Point mutations in a nanobody against an anti-sigma factor antagonist

The starting design was a 113-residue nanobody modelled against an anti-sigma factor antagonist from Geobacteraceae. It sat on a largely helical surface, which it met mainly through its CDR2 loop. All structures and verdicts on binding here were computed, and none was checked by experiment.

Target sequence: MKIETLTERGALVVVVTGRLDAVTAPAYVERLREELAGGARRLVMDCSGLEYVSSAGLRAILLVSKDLTRIGGTEVYCGLQQQAMEIFKMSGFASIIQIHDTRDAALQSLSQAPPDFSQKQETG

Starting nanobody: QVQLQESGGGLVQPGGSLRLSCAASGTIVSDTLMGWYRQAPGKERELVASINDFGGTYYAESVEGRFTISRDNVKNTLYLQMNSLKPEDTAMYYCRDILTDSWGQGTQVTVSS

The two are predicted to dock like this:
Amino acid sequence: MKIETLTERGALVVVVTGRLDAVTAPAYVERLREELAGGARRLVMDCSGLEYVSSAGLRAILLVSKDLTRIGGTEVYCGLQQQAMEIFKMSGFASIIQIHDTRDAALQSLSQAPPDFSQKQETG
Amino acid sequence: QVQLQESGGGLVQPGGSLRLSCAASGTIVSDTLMGWYRQAPGKERELVASINDFGGTYYAESVEGRFTISRDNVKNTLYLQMNSLKPEDTAMYYCRDILTDSWGQGTQVTVSS
Repeated sequence: MKIETLTERGALVVVVTGRLDAVTAPAYVERLREELAGGARRLVMDCSGLEYVSSAGLRAILLVSKDLTRIGGTEVYCGLQQQAMEIFKMSGFASIIQIHDTRDAALQSLSQAPPDFSQKQETG
Repeated sequence: QVQLQESGGGLVQPGGSLRLSCAASGTIVSDTLMGWYRQAPGKERELVASINDFGGTYYAESVEGRFTISRDNVKNTLYLQMNSLKPEDTAMYYCRDILTDSWGQGTQVTVSS
């Protein structure tokens, strides 16, 4: 598994490539937590290279999403392949996040959202 | 270490309602991915509904609009409200902590005219 990051339009674009499973999940959590500690709050999760998500991988995704929500951040997903999309749907995660076909659409969706530094943390 | 105990099954007429409960220990139902599964005789176990730690839900097509998954975080209990029950809903229903692959013992639901 490879994680690459870049900043675009005020968002951190996180490019995940390969497999997210019990072996790679700890590195995923560590890397994303470092980015959050460094101040990242608006994330585009580019999953176009994410080929597989296990139960342990899903736990890692949910954990990071919970961390981000707790600090008032936002995330959107793009480029989900069929297996990852099915996992997101069956876990109910797809019902609470925005999923876009492309990185550009994901970035555009964040630039249209109002800045959230005064909203309550409970608005899900 | 995770223990899940289902209750609330029984015999009900078509069109009736039941609420299943799953009391949990060794896990916190609001911090994991919880699900209800069912297994009819001669069939494989199937996911009926799930709820994640954000409150996001999934329903199988066969139960959508009739079943509602929920939880009570104070009681650490998962629920399945089953309305408009049909004979084809007859099955053993299981609670599962999906992320730890932990199962309850099951509770029987029988819908009979």

Residues are numbered sequentially along each chain, without an antibody numbering scheme. In CDR2, Phe54 lay against target Leu62, Ser65, Lys66, Phe93 and Ile96, and Tyr58 against target Lys89 and Met90. Ser50 hydrogen-bonded to the target backbone at Met90, and Asn52 did so at Ser91 and Gly92. In CDR1, Asp31 formed a salt bridge with target Lys66, while Leu33 touched target Ser91. Framework Leu47 rested on target Met90, and Leu99 of CDR3 on target Arg59. Each trial made one mutation in the parent, the best nanobody so far, and was judged against it.

1. Phe54→Leu, in CDR2, had a large positive predicted effect. Leucine kept the contacts with target Lys66, Phe93 and Ile96 but gave up those with Leu62 and Ser65. The nanobody's Asn52 also lost its hydrogen bond to target Gly92. These losses do not explain the gain, though a smaller aliphatic group may have settled into this mostly nonpolar patch more easily than a rigid ring. The mutant became the parent.

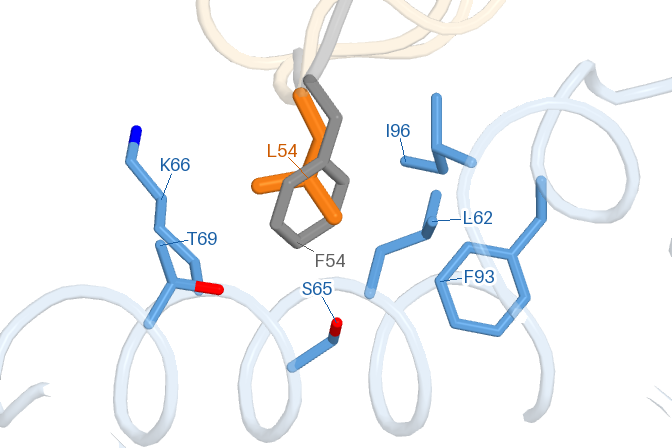
Phe54→Leu beside target Leu62, Ser65, Lys66, Phe93 and Ile96, with the old side chain gray, the new one orange and target residues blue. The close-ups each come from a single predicted structure, whose polar contacts are dashed; a bond that most other predictions lack is treated as absent in the text.

2. For Tyr58→His, also in CDR2, the predicted effect was strongly negative. Tyrosine had lain against target Lys89 and Met90, whereas the mutant could not be placed on the target with confidence. Histidine's smaller, more polar ring was probably a poor cover for the methionine and the hydrocarbon stem of the lysine. Tyr58 stayed.

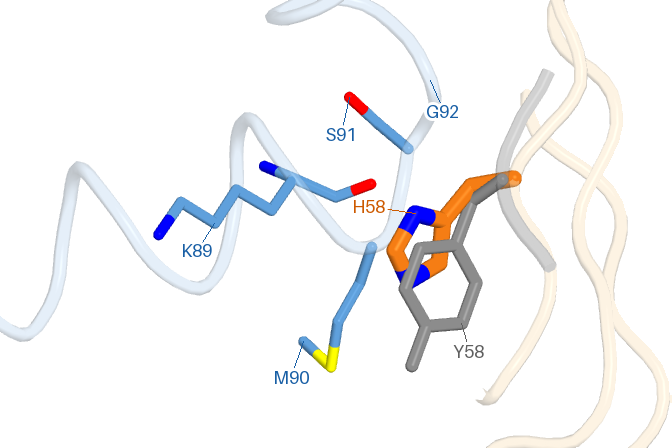
Tyr58→His with target Lys89, Met90, Ser91 and Gly92.

3. Asn52→Tyr in CDR2 gave a sharply negative prediction. In the parent, asparagine touched target Leu62 and hydrogen-bonded to the backbone of target Ser91. No reliable binding arrangement emerged with tyrosine, which was probably too bulky and could not put a polar group where the short amide had been. The mutation was dropped.

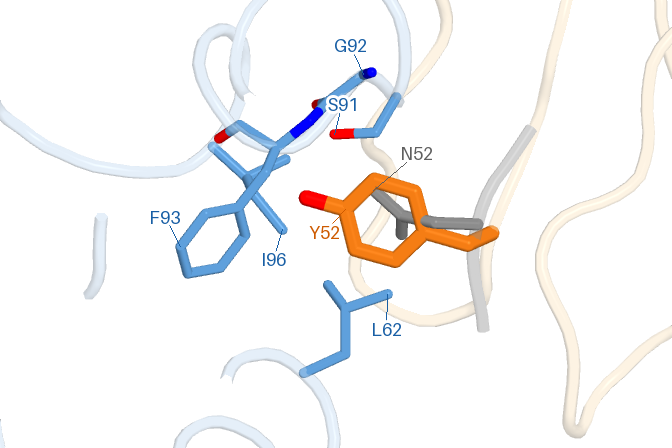
Asn52→Tyr laid onto the parent's pose, near target Leu62, Ser91, Gly92 and Phe93.

4. The predicted effect of Thr57→Ile in CDR2 was positive. Both residues hydrogen-bonded to target Ser95 through their own backbone, so the contacts offered no explanation. Isoleucine retains threonine's branching at the β-carbon while replacing the hydroxyl with hydrocarbon, and it may have supported the local conformation better. Ile57 was carried forward alongside Leu54.

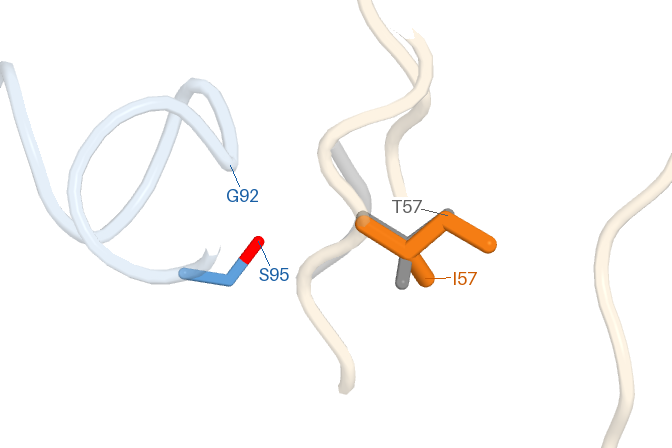
Thr57→Ile next to target Gly92 and Ser95.

5. Leu54→Pro in CDR2 had a strongly negative predicted effect. The leucine had nestled against target Lys66, Phe93 and Ile96, but with proline the position of the whole nanobody became uncertain. Proline has little reach, lacks a backbone NH and restricts the main chain, so it may have both vacated the patch and distorted the loop. Leu54 was retained.

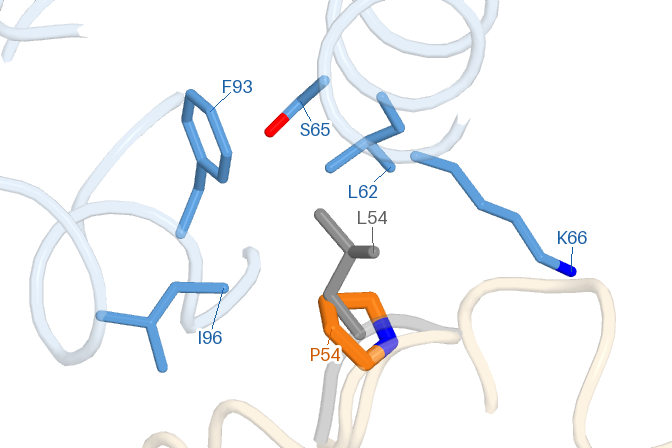
Leu54→Pro superimposed on the parent's pose, with target Leu62, Lys66, Phe93 and Ile96.

6. With Gly56→Arg in CDR2, the predicted effect was large and negative. Glycine had only grazed target Ser91, Gly92, Ser95 and Ile96, and the arginine mutant yielded no trustworthy complex. Light contact need not mean spare room: the loop may have passed so close to the target that a long, charged side chain had nowhere to go. The parent was unchanged.

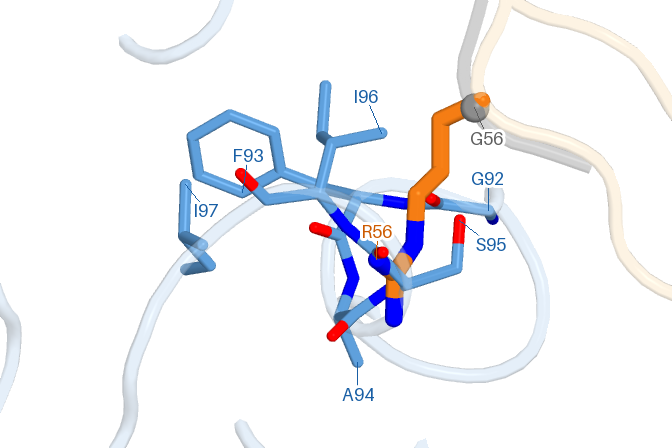
Gly56→Arg laid onto the parent's pose, among target Gly92, Phe93, Ser95 and Ile96.

7. Leu99→Ala, in CDR3, was strongly negative in its predicted effect. Leucine had leaned on target Arg59, which alanine scarcely reached. Although arginine ends in a charge, its stem offers a nonpolar surface, and a lone methyl group was presumably too short to cover it. Alanine was not adopted.

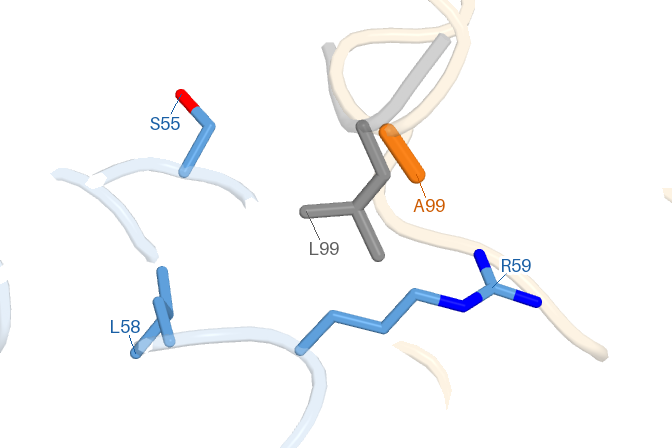
Leu99→Ala facing target Ser55, Leu58 and Arg59.

8. A large negative effect was predicted for Ser50→Arg in CDR2. The serine had hydrogen-bonded to the backbone of target Met90, and its replacement left the nanobody without a dependable docking position. Arginine can also donate hydrogen bonds, but it was probably far too long for a gap that a small hydroxyl-bearing residue had spanned. Ser50 remained.

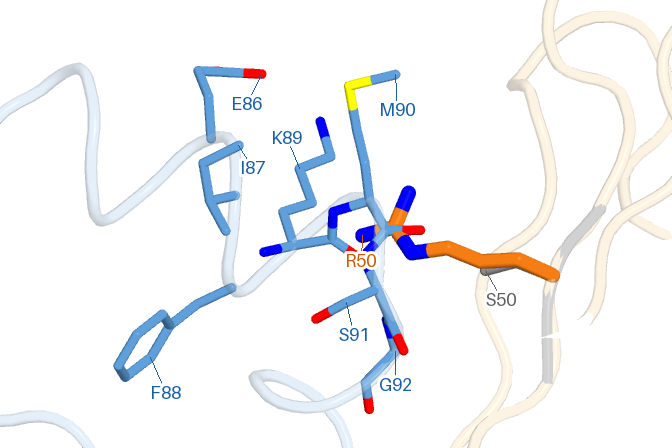
Ser50→Arg placed on the parent's pose, near target Lys89, Met90, Ser91 and Gly92.

9. Leu33→Tyr in CDR1 produced a strongly negative predicted effect. Leucine had sat against target Ser91, whereas the modelling found no convincing fit for the tyrosine mutant. The long, flat ring may have crowded a space suited to a medium-sized aliphatic group. The parent kept Leu33.

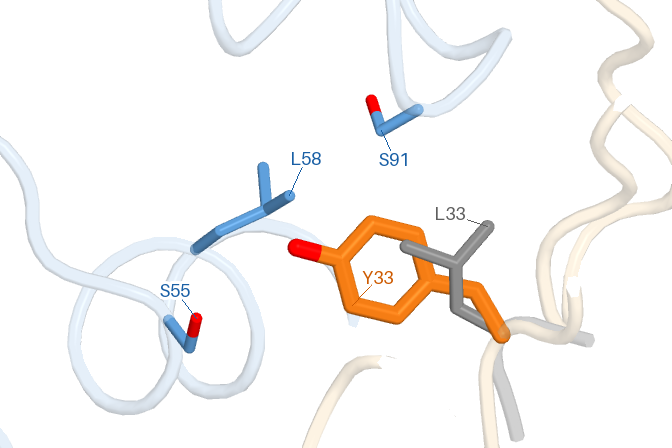
Leu33→Tyr with target Ser55, Leu58 and Ser91.

10. For Leu99→Val in CDR3, the predicted effect was negative by a wide margin. Valine still rested on target Arg59, so the contact partner alone did not account for the result. Taken with the alanine trial, it suggested that reach mattered here, since valine is a carbon shorter than leucine and probably buried less surface. The mutation was discarded.

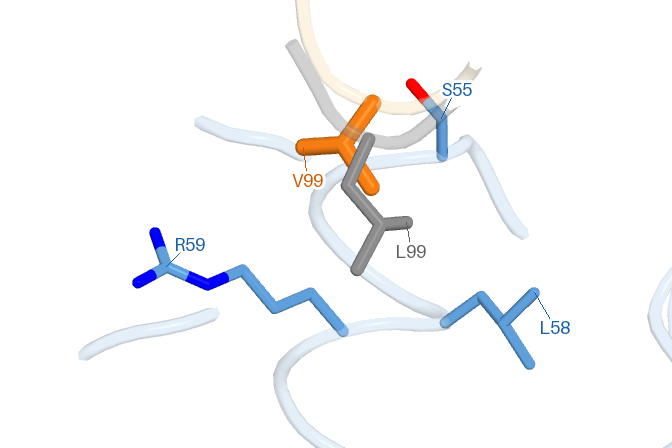
Leu99→Val opposite target Ser55, Leu58 and Arg59.

11. Leu99→Phe in CDR3 had a positive predicted effect. The ring preserved the contact with target Arg59 and extended to target Leu58 and Leu62, on the same helix. It probably covered hydrophobic surface beyond leucine's reach, a reading that also fitted the results for the shorter alanine and valine. Phe99 joined Leu54 and Ile57 in the new parent.

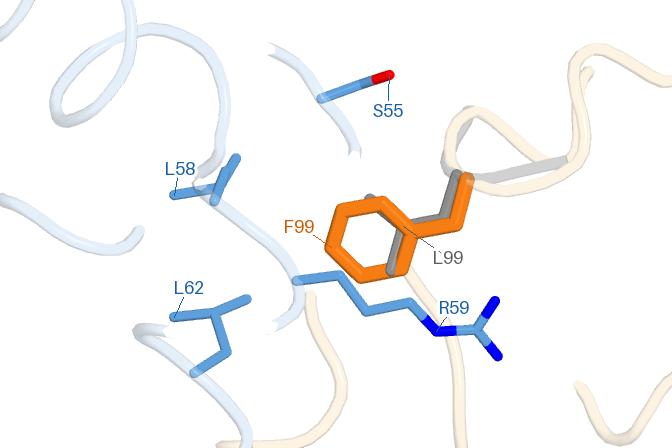
Leu99→Phe alongside target Ser55, Leu58, Arg59 and Leu62.

12. The prediction for Asn52→Leu in CDR2 was negative. Leucine kept the contact with target Leu62 and added one with Phe93, but it could not form the hydrogen bond to the target's Ser91 backbone. Elsewhere, the nanobody's Asp53 gained a salt bridge with target Lys66, and its Phe99 reached target Ser55. These additions apparently failed to repay the loss of a well-placed polar partner for the backbone, something tyrosine had probably lacked too. Asn52 was kept.

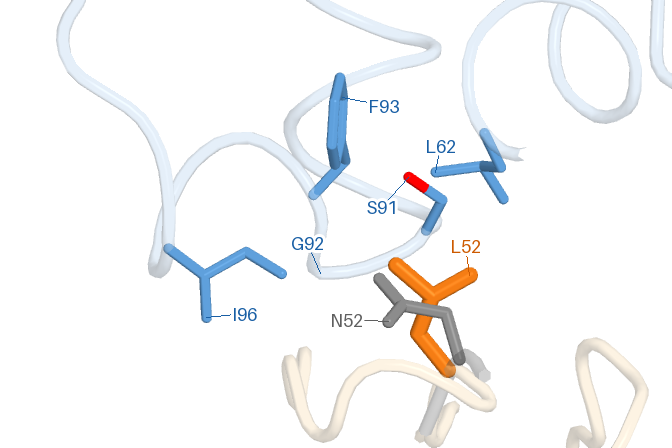
Asn52→Leu amid target Leu62, Ser91, Gly92 and Phe93.

13. Gly56→Gln in CDR2 brought a large negative predicted effect. In place of glycine's faint contact with target Ser91, Gly92, Ser95 and Ile96, there was no well-defined complex. Glutamine is neutral and shorter than arginine, so charge alone was unlikely to be the trouble at this position. Glycine stayed in the parent.

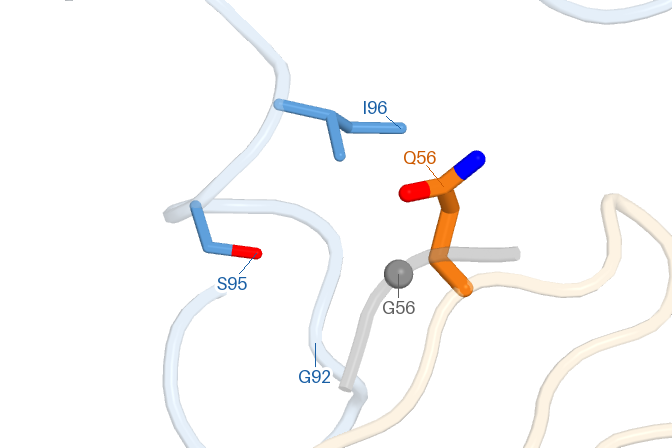
Gly56→Gln close to target Gly92, Ser95 and Ile96.

14. When Tyr58→Ser was tried in CDR2, the predicted effect was strongly negative. The parent's packing against target Lys89 and Met90 gave way to an uncertain placement of the nanobody. Serine retained a hydroxyl, though much nearer the backbone, and had no ring. As with histidine, the likely deficit was broad nonpolar surface, and the mutant was set aside.

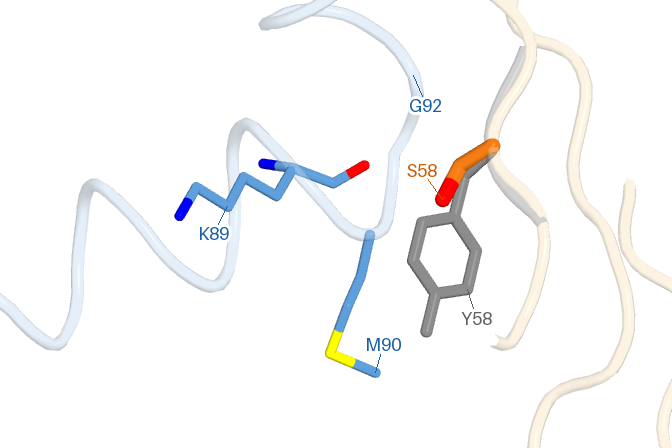
Tyr58→Ser overlaid on the parent's pose, with target Lys89, Met90 and Gly92.

15. Leu33→Ser in CDR1 had a markedly negative predicted effect. Leucine had rested on target Ser91, while the serine held no consistent contact with the target at all. Shortening the side chain probably left a gap. Because the larger tyrosine had also fared badly, the position appeared to suit a nonpolar residue of intermediate size, and Leu33 was retained.

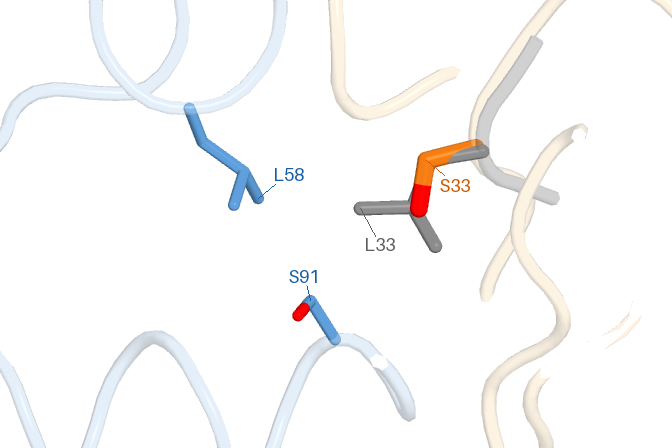
Leu33→Ser across from target Leu58 and Ser91.

16. The predicted effect of Leu54→Met in CDR2 was essentially neutral. Methionine kept target Lys66 and Ile96 as partners and exchanged Phe93 for Ser65. The nanobody's Asp53 gained a salt bridge with target Lys66, while its Asn52 lost contact with target Leu62. The changes may have cancelled out, and the patch seemed to accept either flexible hydrophobic chain more readily than phenylalanine or proline. With no clear advantage to methionine, Leu54 stayed.

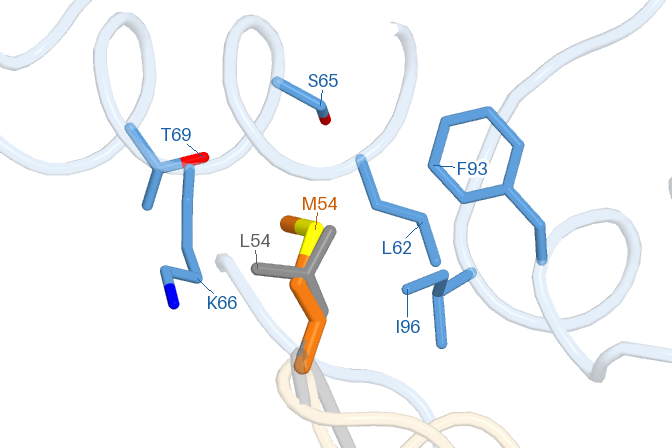
Leu54→Met beside target Ser65, Lys66, Phe93 and Ile96.

17. Gly56→Val in CDR2 was predicted to have a strongly negative effect. Where glycine had skimmed target Ser91, Gly92, Ser95 and Ile96, valine left the binding mode unresolved. A compact nonpolar group thus did no better than the long polar ones, which pointed to a lack of space or to a backbone conformation accessible only to glycine. The parent stood.

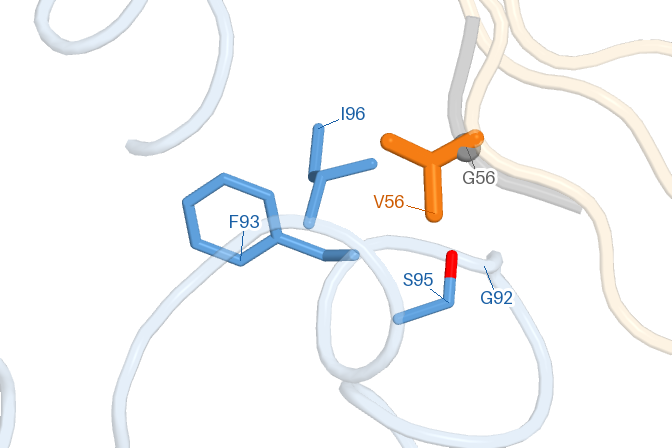
Gly56→Val set onto the parent's pose, near target Gly92, Phe93, Ser95 and Ile96.

18. For Gly56→Thr in CDR2, the predicted effect was large and negative. Glycine's light touch on the target around Gly92 and Ser95 was replaced by no credible arrangement of the two proteins. Threonine resembles valine in shape but can hydrogen-bond, and that ability did not help. Charged, polar and nonpolar replacements had all fared alike, suggesting that the absence of a side chain was what counted. Gly56 remained.

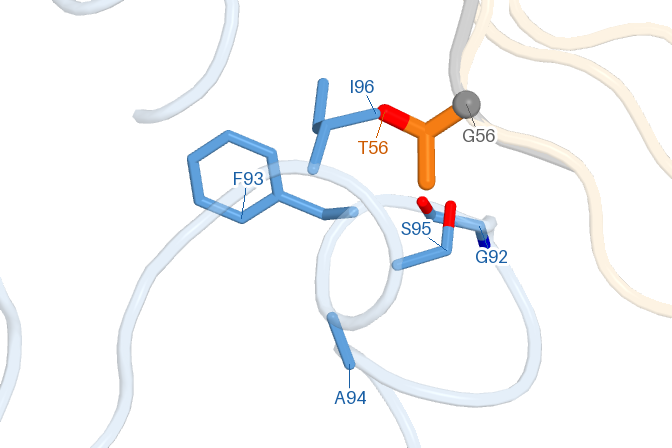
Gly56→Thr laid onto the parent's pose, among target Gly92, Phe93, Ser95 and Ile96.

19. Tyr58→Val in CDR2 gave a strongly negative predicted effect. Tyrosine had spread over target Lys89 and Met90, but the valine mutant could not be docked with any certainty. Hydrophobicity alone was apparently insufficient. Together with histidine and serine, this result implied a need for the length and broad face of a large aromatic ring. The mutation was not kept.

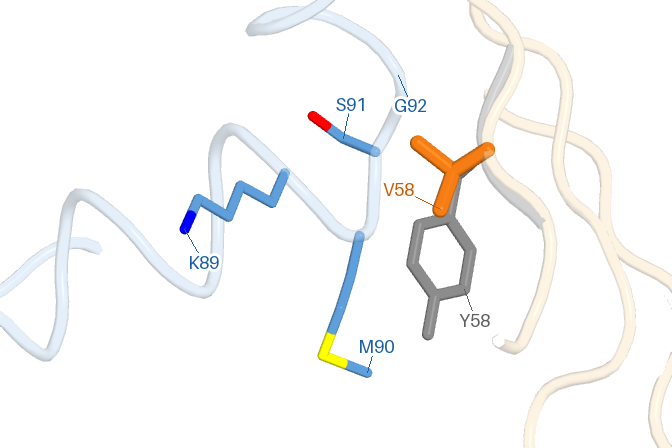
Tyr58→Val superimposed on the parent's pose, with target Lys89, Met90, Ser91 and Gly92.

The best design overall was the one made in trial 11, carrying Phe54→Leu, Thr57→Ile and Leu99→Phe. Its interface was modelled with confidence, and its predicted binding was far better than that of the starting nanobody.

Final nanobody: QVQLQESGGGLVQPGGSLRLSCAASGTIVSDTLMGWYRQAPGKERELVASINDLGGIYYAESVEGRFTISRDNVKNTLYLQMNSLKPEDTAMYYCRDIFTDSWGQGTQVTVSS

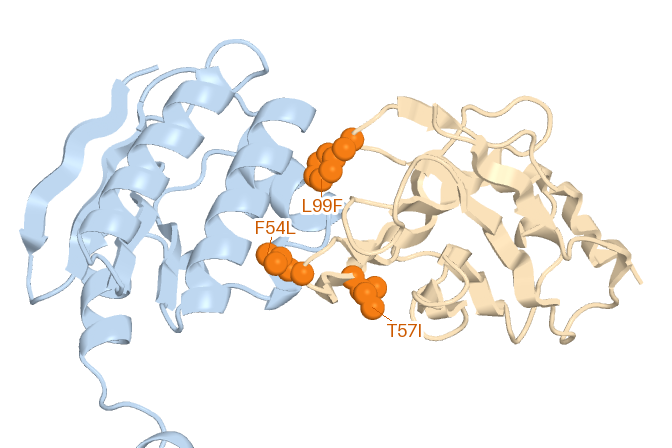
The whole final complex, with the target pale blue, the nanobody pale orange and the side chains that differ from the start shown as orange spheres.

For this target, the predictions favored a binder that covered the helical surface with well-sized hydrophobic groups and supplied short polar side chains to the exposed backbone. At nanobody position 54, they favored leucine, or about equally methionine, against target Lys66 and Ile96. Position 99 did best with phenylalanine, which spanned target Leu58, Arg59 and Leu62. Tyr58 covered target Lys89 and Met90, and the medium-sized Leu33 met target Ser91. Leu47 also rested on target Met90, although it was never varied.

Among the polar contacts, the predictions favored keeping Ser50 and Asn52 as hydrogen-bond partners for the target backbone at Met90 and Ser91. Isoleucine was preferred to threonine at position 57, with its backbone still bonded to target Ser95. They disfavored every side chain tried in place of Gly56, phenylalanine or proline at 54, bulky replacements at 50 or 33, loss of the amide at 52, and smaller residues at 33, 58 or 99. Extra contacts, even a new salt bridge to target Lys66, did not by themselves make a better predicted interface.